The target is a DUF6894 domain-containing protein from Methylobacterium nodulans.

Target sequence: MTDHIGRPFRAGPVMRTVGSSVAQRFYFDLTDGFTTIRDNEGVEAEDLADAVKQAEAALEEMRAAGELADFEEGWRLVIRTGADANLATIPIV

Starting nanobody, numbered sequentially along the chain: QVQLVESGGGLVQAGGSLRLSCAASGRTMGIIAMGWFRQAPGKEREFVAAIRLPGESTYYADSVKGRFTISRDNAKNTVYLQMNSLKPEDTAVYYCAASKSRKGDVPVPSEYNYWGQGTQVTVSS

This is the structural model for those sequences.
Amino acid sequence: MTDHIGRPFRAGPVMRTVGSSVAQRFYFDLTDGFTTIRDNEGVEAEDLADAVKQAEAALEEMRAAGELADFEEGWRLVIRTGADANLATIPIV
Amino acid sequence: QVQLVESGGGLVQAGGSLRLSCAASGRTMGIIAMGWFRQAPGKEREFVAAIRLPGESTYYADSVKGRFTISRDNAKNTVYLQMNSLKPEDTAVYYCAASKSRKGDVPVPSEYNYWGQGTQVTVSS
């Protein structure tokens, strides 16, 4: 189960301090594939899973405030880092 | 939930220049327009200039065209209003505004969801 070296991608003992913040900055762009509203501020998150939770919370807050009413089908939130690679997509409608 | 903070106002002689800044913070996701309105004592708040996303289209009131330039810093949620050839008639409190309304009309104040507290611009003759 545990290898002799604490390699970061094996299911072995955690060799690093719990709660160490190596926060990354993720950006939540809104797009329908033709039009993109680029997020210039972003959020700090520990990893992609945390970024997804934050994006879902942000969408729910926008929905509750009525700020998503103008969006048609096909609009989505795209999560990226500073590079433009699409890491996750969350439908808005 | 969006905070807008204006800066750069002050006293300037006619013919002079000022540059206003507006920094947006908080829940800025979905902001599709940022702009400037102004209000002189005893007058209605009036549109000055705005940038609308995507494409960064710019819009100006006729009274400021050719003298004022609005711009945006893509690396920051900040817009600027460069005001040149200032006249005493430009004296007003300048308010930054932001909208998340995709279909709203740009010069209409009710289409802007968030407002700054304003910065005073005074142009003396």

All structures and outcomes here are computed predictions, untested by experiment.

Trial 1 changes the binder's glycine 26 to aspartate and arginine 27 to tyrosine, both in CDR1. In the starting design, which is the first reference, Gly26 has no stable contact and Arg27 forms a salt bridge with the target's helical Glu61. With these edits, the modelled binder appears to bind about as tightly. Its pose is uncertain, so the tie says little about the salt bridge, and the reference stays.

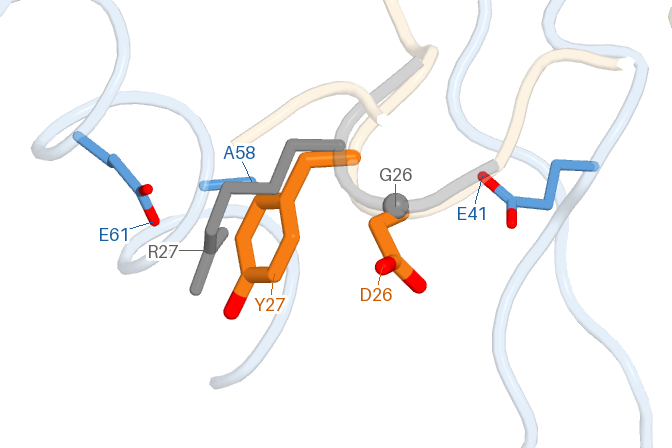
Glycine 26 to aspartate and arginine 27 to tyrosine near target Glu41, Ala58 and Glu61, with old side chains gray, new ones orange and target residues blue. Each close-up shows one of several predicted models, with close polar atoms joined by dashes; a bond that most other predictions lack is treated as absent in the text.

Trial 2 changes arginine 27 to tyrosine, threonine 28 to lysine and glycine 30 to phenylalanine. Arg27 pairs with target Glu61, Thr28 hydrogen-bonds to target Glu41, and Gly30 grazes target Leu30, Ile37 and Met62. Together, the edits push predicted binding downward. No reliable pose emerges, though lost polar contacts or crowding at position 30 could be responsible.

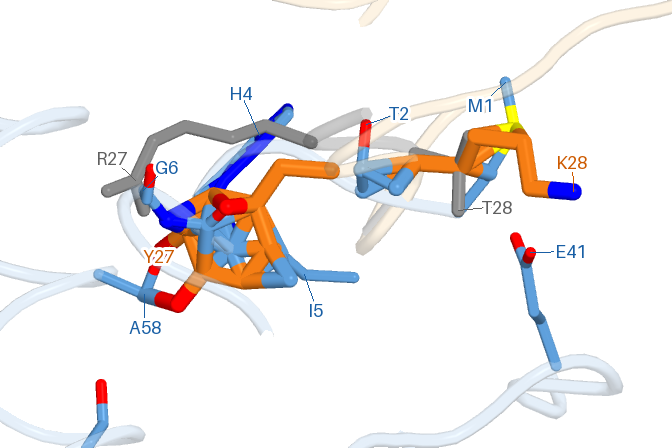
Arginine 27 to tyrosine and threonine 28 to lysine, with target residues including Glu41, Gln54 and Ala58.

Trial 3 changes methionine 29 to phenylalanine and, in CDR3, lysine 100 to arginine. Met29 sits among target Phe28, Ala58, Met62 and Leu77, a hydrophobic pocket between strands and helix, while Lys100 pairs with target Glu67. Judged against the reference, this variant's predicted hold is far firmer. Phe29 keeps the pocket contacts and adds target Leu30 and Asp39, while Arg100 keeps the salt bridge and reaches target Met62. Binder Asn113 and Tyr114 also settle against Glu67. The ring probably fills the pocket better, but neither edit can take sole credit. Both enter the reference.

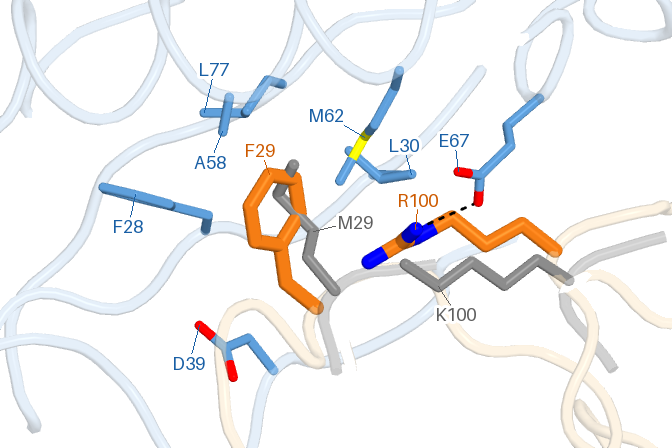
Methionine 29 to phenylalanine and lysine 100 to arginine, with target Phe28, Leu30, Met62, Glu67 and Leu77.

Trial 4 changes arginine 27 to isoleucine and threonine 28 to arginine. Arg27 now lies against target Ala58 while pairing with Glu61, and Thr28 bonds to target Glu41. The modelled interaction loses much strength against the reference. The pose is unreliable, but moving the positive charge one position along seems a poor substitute for the original pair.

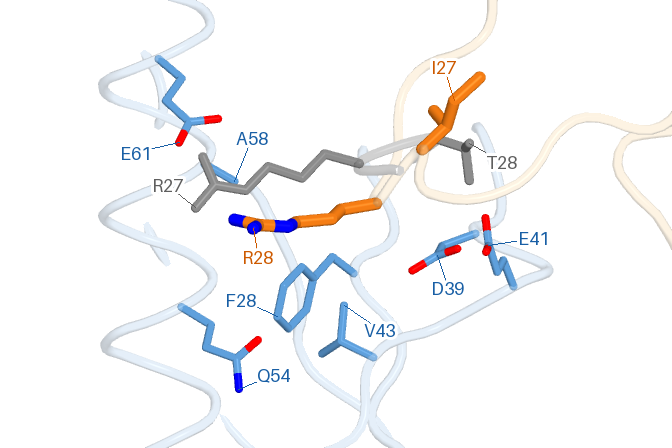
Arginine 27 to isoleucine and threonine 28 to arginine, near target Glu41, Ala58 and Glu61.

Trial 5 changes arginine 27 to leucine, isoleucine 32 to methionine and, in CDR2, proline 54 to phenylalanine. The old residues meet target Ala58 and Glu61, Ile37, and Thr35, respectively. The edits make predicted binding much weaker. Leu27 only brushes target Val43 and Ala58, whereas Met32 keeps Ile37 and adds target Phe71, and Phe54 keeps Thr35. The lost salt bridge is the most visible cost, though the larger side chains may contribute.

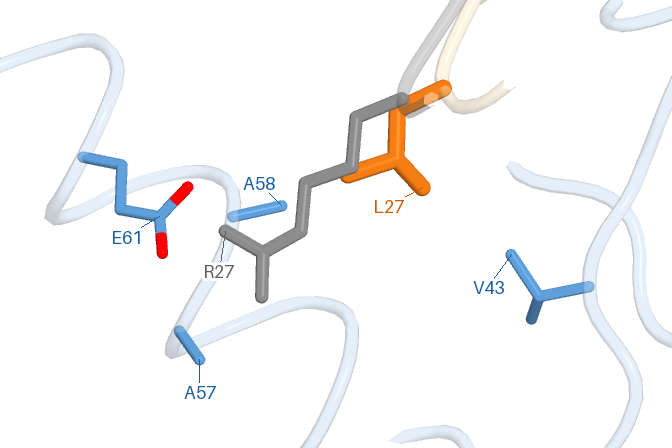
Arginine 27 to leucine, near target Val43, Ala58 and Glu61.

Trial 6 changes phenylalanine 29 to methionine, arginine 100 to phenylalanine and asparagine 113 to glutamine. Phe29 fills the pocket, Arg100 meets target Met62 and Glu67, and Asn113 rests on Glu67. Predicted binding under these edits is impaired. Met29 misses target Leu77, Phe100 keeps both neighbours but cannot form a salt bridge, and Gln113 loses contact. A shallower pocket fit and an unpaired acid are both plausible costs.

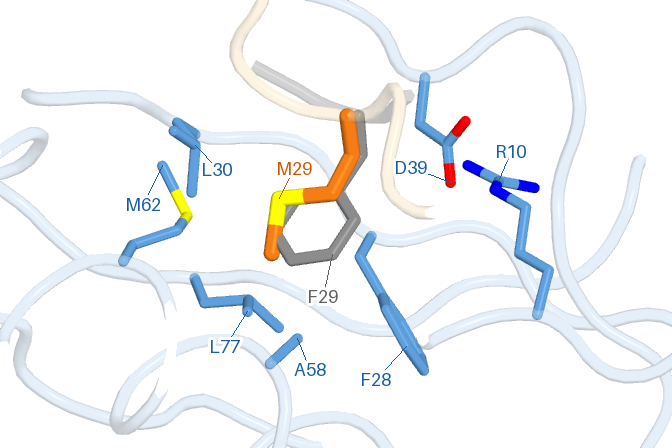
Phenylalanine 29 to methionine, among target Phe28, Leu30, Met62 and Leu77.

Trial 7 changes glycine 26 to isoleucine, isoleucine 32 to aspartate and tyrosine 114 to isoleucine. Gly26 skims target Glu41, Ile32 leans on target Ile37, and Tyr114 lies against target Glu67 and hydrogen-bonds to it. With these edits, the modelled binder appears to bind less tightly. Binder residues 26 to 28 gain backbone hydrogen bonds with Glu41, but Asp32 hardly reaches Ile37, and Ile114 and Asn113 let go of Glu67. Those losses, and a charge beside a hydrophobic residue, probably outweigh the new bonds.

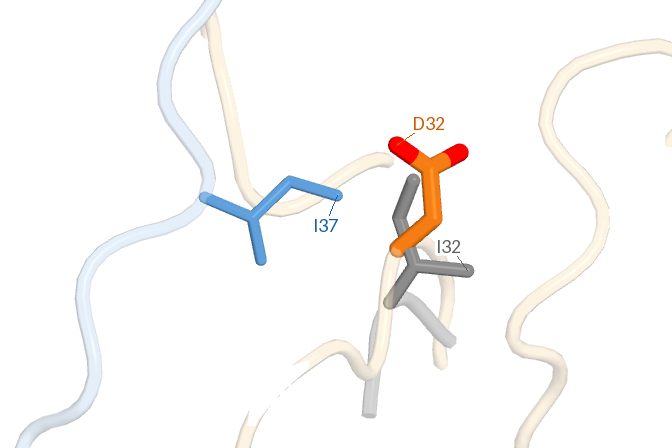
Isoleucine 32 to aspartate, beside target Ile37.

Trial 8 changes phenylalanine 29 to valine and lysine 103 to tyrosine. Phe29 spans the pocket, while Lys103 contacts target Asp70 and forms a salt bridge with Glu72. The pair pushes predicted binding sharply downward. Val29 reaches only target Phe28 and Leu30, and Tyr103 offers Glu72 a neutral hydrogen bond. An underfilled pocket and the missing charge pair likely both matter.

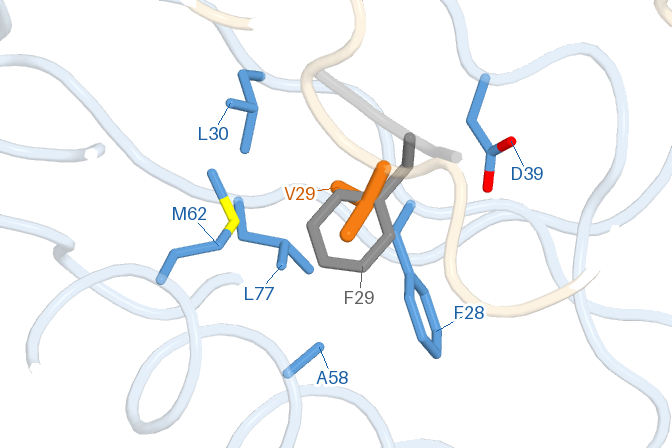
Phenylalanine 29 to valine, among target Phe28, Leu30, Ala58, Met62 and Leu77.

Trial 9 changes glycine 26 to serine, isoleucine 31 to tyrosine and tyrosine 114 to leucine. Gly26 and Ile31 lightly touch target Glu41 and Ile37, respectively, and Tyr114 bonds to target Glu67. Judged against the reference, the predicted hold is far looser. Leucine cannot supply tyrosine's hydrogen bond, but without a dependable pose the cause stays open.

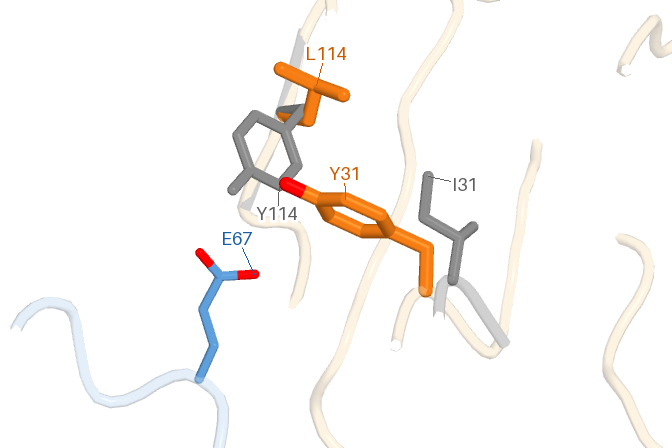
Isoleucine 31 to tyrosine and tyrosine 114 to leucine, laid onto the reference pose, with target Glu67.

Trial 10 changes arginine 27 to lysine, proline 54 to valine and arginine 102 to alanine. Arg27 pairs with target Glu61, Pro54 rests on target Thr35, and Arg102 lies across target Phe71 and Trp75 while hydrogen-bonding to Asp70. The modelled interaction loses much strength against the reference. Val54 adds target Ile37, but Lys27 makes no lasting contact, Ala102 retains only Phe71, and binder Glu111 comes close to the like-charged Asp70. Charge alone seems insufficient at 27, and alanine is probably too small to cover the aromatic patch.

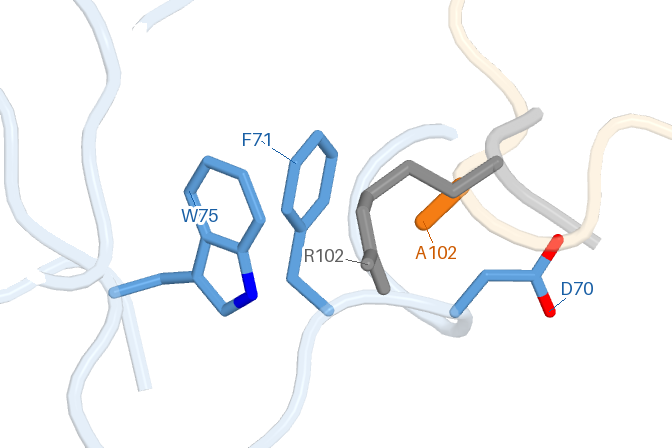
Arginine 102 to alanine, beside target Asp70, Phe71 and Trp75.

Trial 11 changes glycine 26 to tyrosine, isoleucine 31 to leucine and tyrosine 114 to tryptophan. The first two old residues graze target Glu41 and Ile37, and Tyr114 bonds to target Glu67. The edits make predicted binding weaker. Tyr26 and Leu31 remain peripheral, while Trp114 touches Glu67 without the hydrogen bond and binder Asn113 loses contact. This suggests that tyrosine's hydroxyl matters as well as its ring.

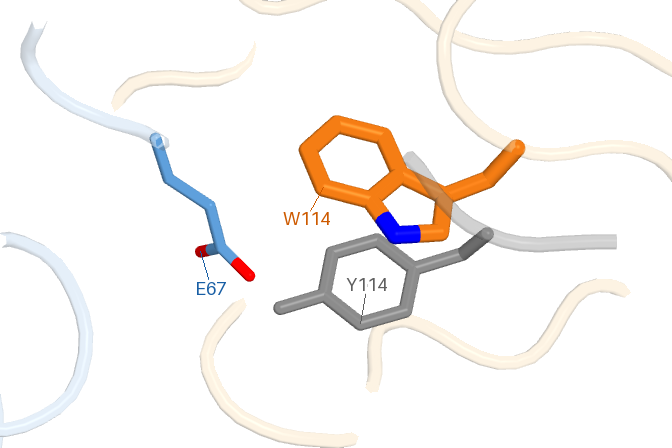
Tyrosine 114 to tryptophan, beside target Glu67.

Trial 12 changes arginine 27 to methionine, glycine 30 to methionine and arginine 102 to histidine. Arg27 holds target Glu61, Gly30 skims target Leu30 and Ile37, and Arg102 engages target Asp70, Phe71 and Trp75. Predicted binding under these edits is severely impaired. The binder cannot be placed with confidence, so contacts do not explain the drop.

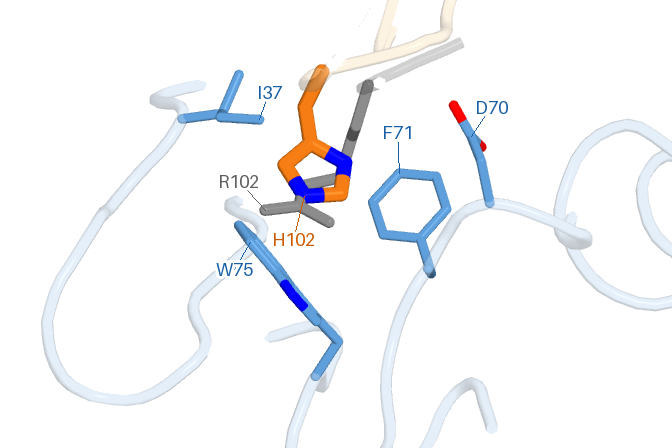
Arginine 102 to histidine, near target Ile37, Asp70, Phe71 and Trp75.

Trial 13 changes isoleucine 32 to valine, serine 101 to arginine and arginine 102 to leucine. Ile32 touches target Ile37, Ser101 hydrogen-bonds to target Asp70, and Arg102 bonds to Asp70 while covering target Phe71 and Trp75. With these edits, the modelled binder appears to bind more tightly. Val32 keeps Ile37, Arg101 forms a salt bridge with Asp70, and Leu102 preserves both the aromatic contacts and its own backbone bond to Asp70. Position 102 thus seems to need nonpolar bulk more than charge, although the gain cannot be assigned to one edit. All three enter the reference.

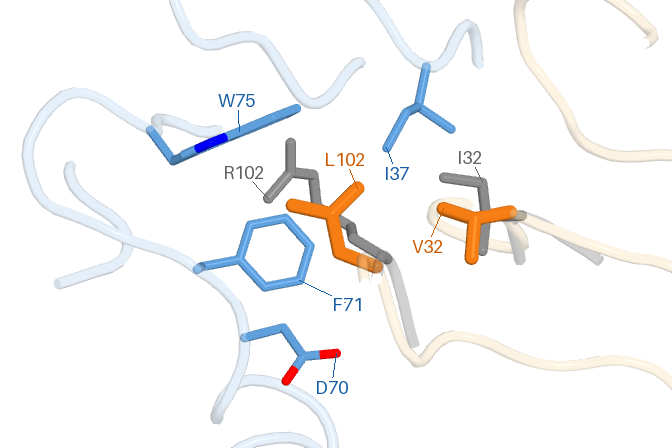
Arginine 102 to leucine and isoleucine 32 to valine, with target Ile37, Asp70, Phe71 and Trp75.

Trial 14 changes glycine 55 to aspartate in CDR2, and proline 107 to tyrosine and serine 110 to glutamate in CDR3. None of the old residues touches the target consistently. Together, the edits push predicted binding upward. The new residues make no stable contact either, so the interface does not explain the gain, and an effect on loop shape is only a guess. All three are carried forward.

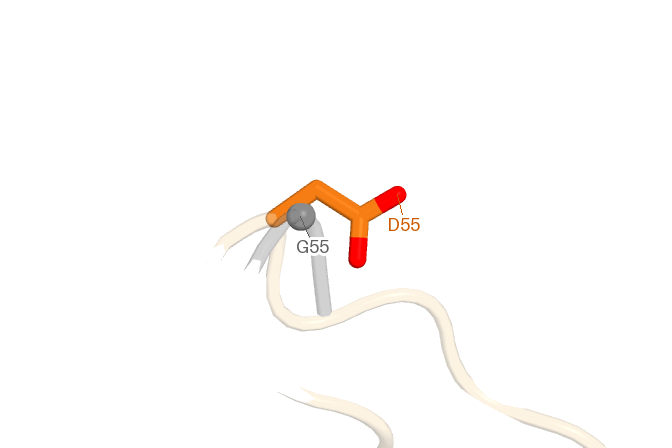
Glycine 55 to aspartate, with no target residue close enough to draw.

Trial 15 changes leucine 102 to tyrosine and tyrosine 114 to lysine. Leu102 meets target Asp70, Phe71 and Trp75, and Tyr114 bonds to target Glu67. Judged against the reference, the predicted hold is far looser. Tyr102 keeps the aromatic contacts and adds target Ile37 but loses Asp70, while Lys114 fails to engage Glu67 despite its opposite charge. Framework Asn74 also loses its backbone bond with target Asn40, so the binder may have shifted.

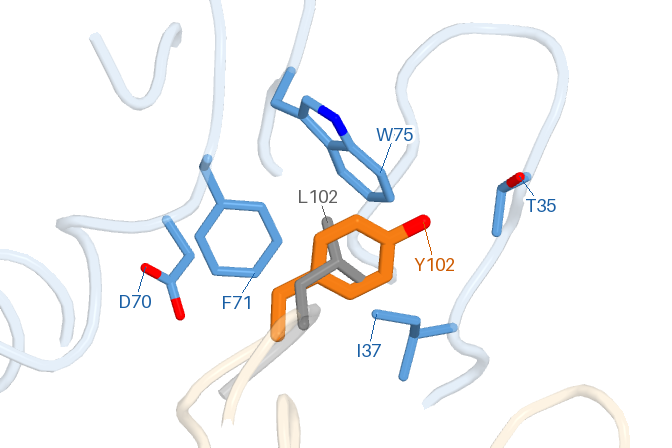
Leucine 102 to tyrosine, near target Ile37, Asp70, Phe71 and Trp75.

Trial 16 changes phenylalanine 29 to tyrosine, arginine 101 to isoleucine and glycine 104 to glutamine. Phe29 occupies the pocket, while Arg101 and Gly104 only brush target Asp70 in this reference. The modelled interaction loses much strength against the reference. Burying a hydroxyl in a hydrophobic pocket could be costly, but the pose is too uncertain to confirm this.

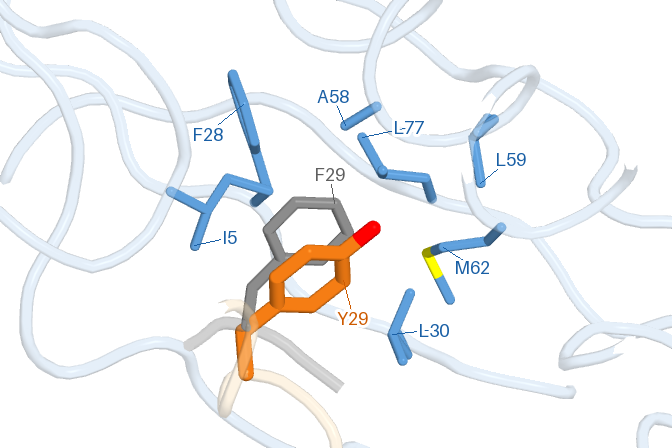
Phenylalanine 29 to tyrosine, among target Phe28, Leu30, Met62 and Leu77.

The best design comes from trial 14 and carries the edits of trials 3, 13 and 14. It has a confident modelled interface and is predicted to bind far better than the start.

Final sequence: QVQLVESGGGLVQAGGSLRLSCAASGRTFGIVAMGWFRQAPGKEREFVAAIRLPDESTYYADSVKGRFTISRDNAKNTVYLQMNSLKPEDTAVYYCAASRRLKGDVYVPEEYNYWGQGTQVTVSS

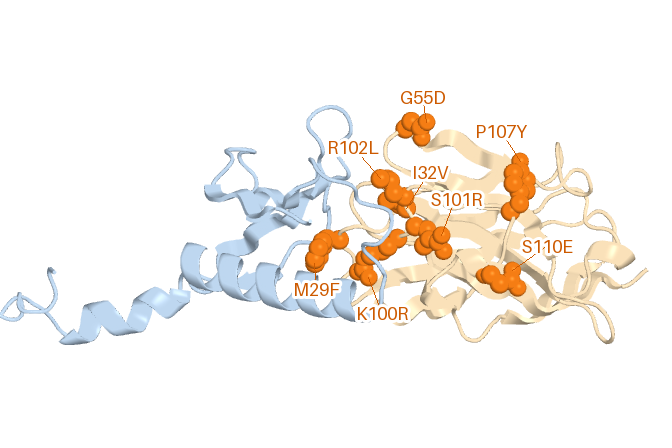
The final complex, with the target pale blue, the binder pale orange and side chains that differ from the start as orange spheres.

The predictions favor a binder that covers the target's hydrophobic patches and pairs with the acids around them, though grouped edits make each preference an inference. Binder position 29 favors phenylalanine, large and nonpolar, in the pocket of target Phe28, Leu30, Ala58, Met62 and Leu77. Position 102 suits leucine against target Phe71 and Trp75, with its backbone bonded to Asp70, and position 32 suits valine or isoleucine against target Ile37.

Around these, the favored polar pairs are binder Arg27 with target Glu61, Thr28 with Glu41, Arg100 and Tyr114 with Glu67, and Lys103 with Glu72. The predictions argue against small or polar side chains at 29, bulk at 30, an acid at 32, and alanine, histidine or tyrosine at 102. They also discourage replacing Arg27 or Tyr114, even with lysine, whose positive charge alone does not secure a salt bridge.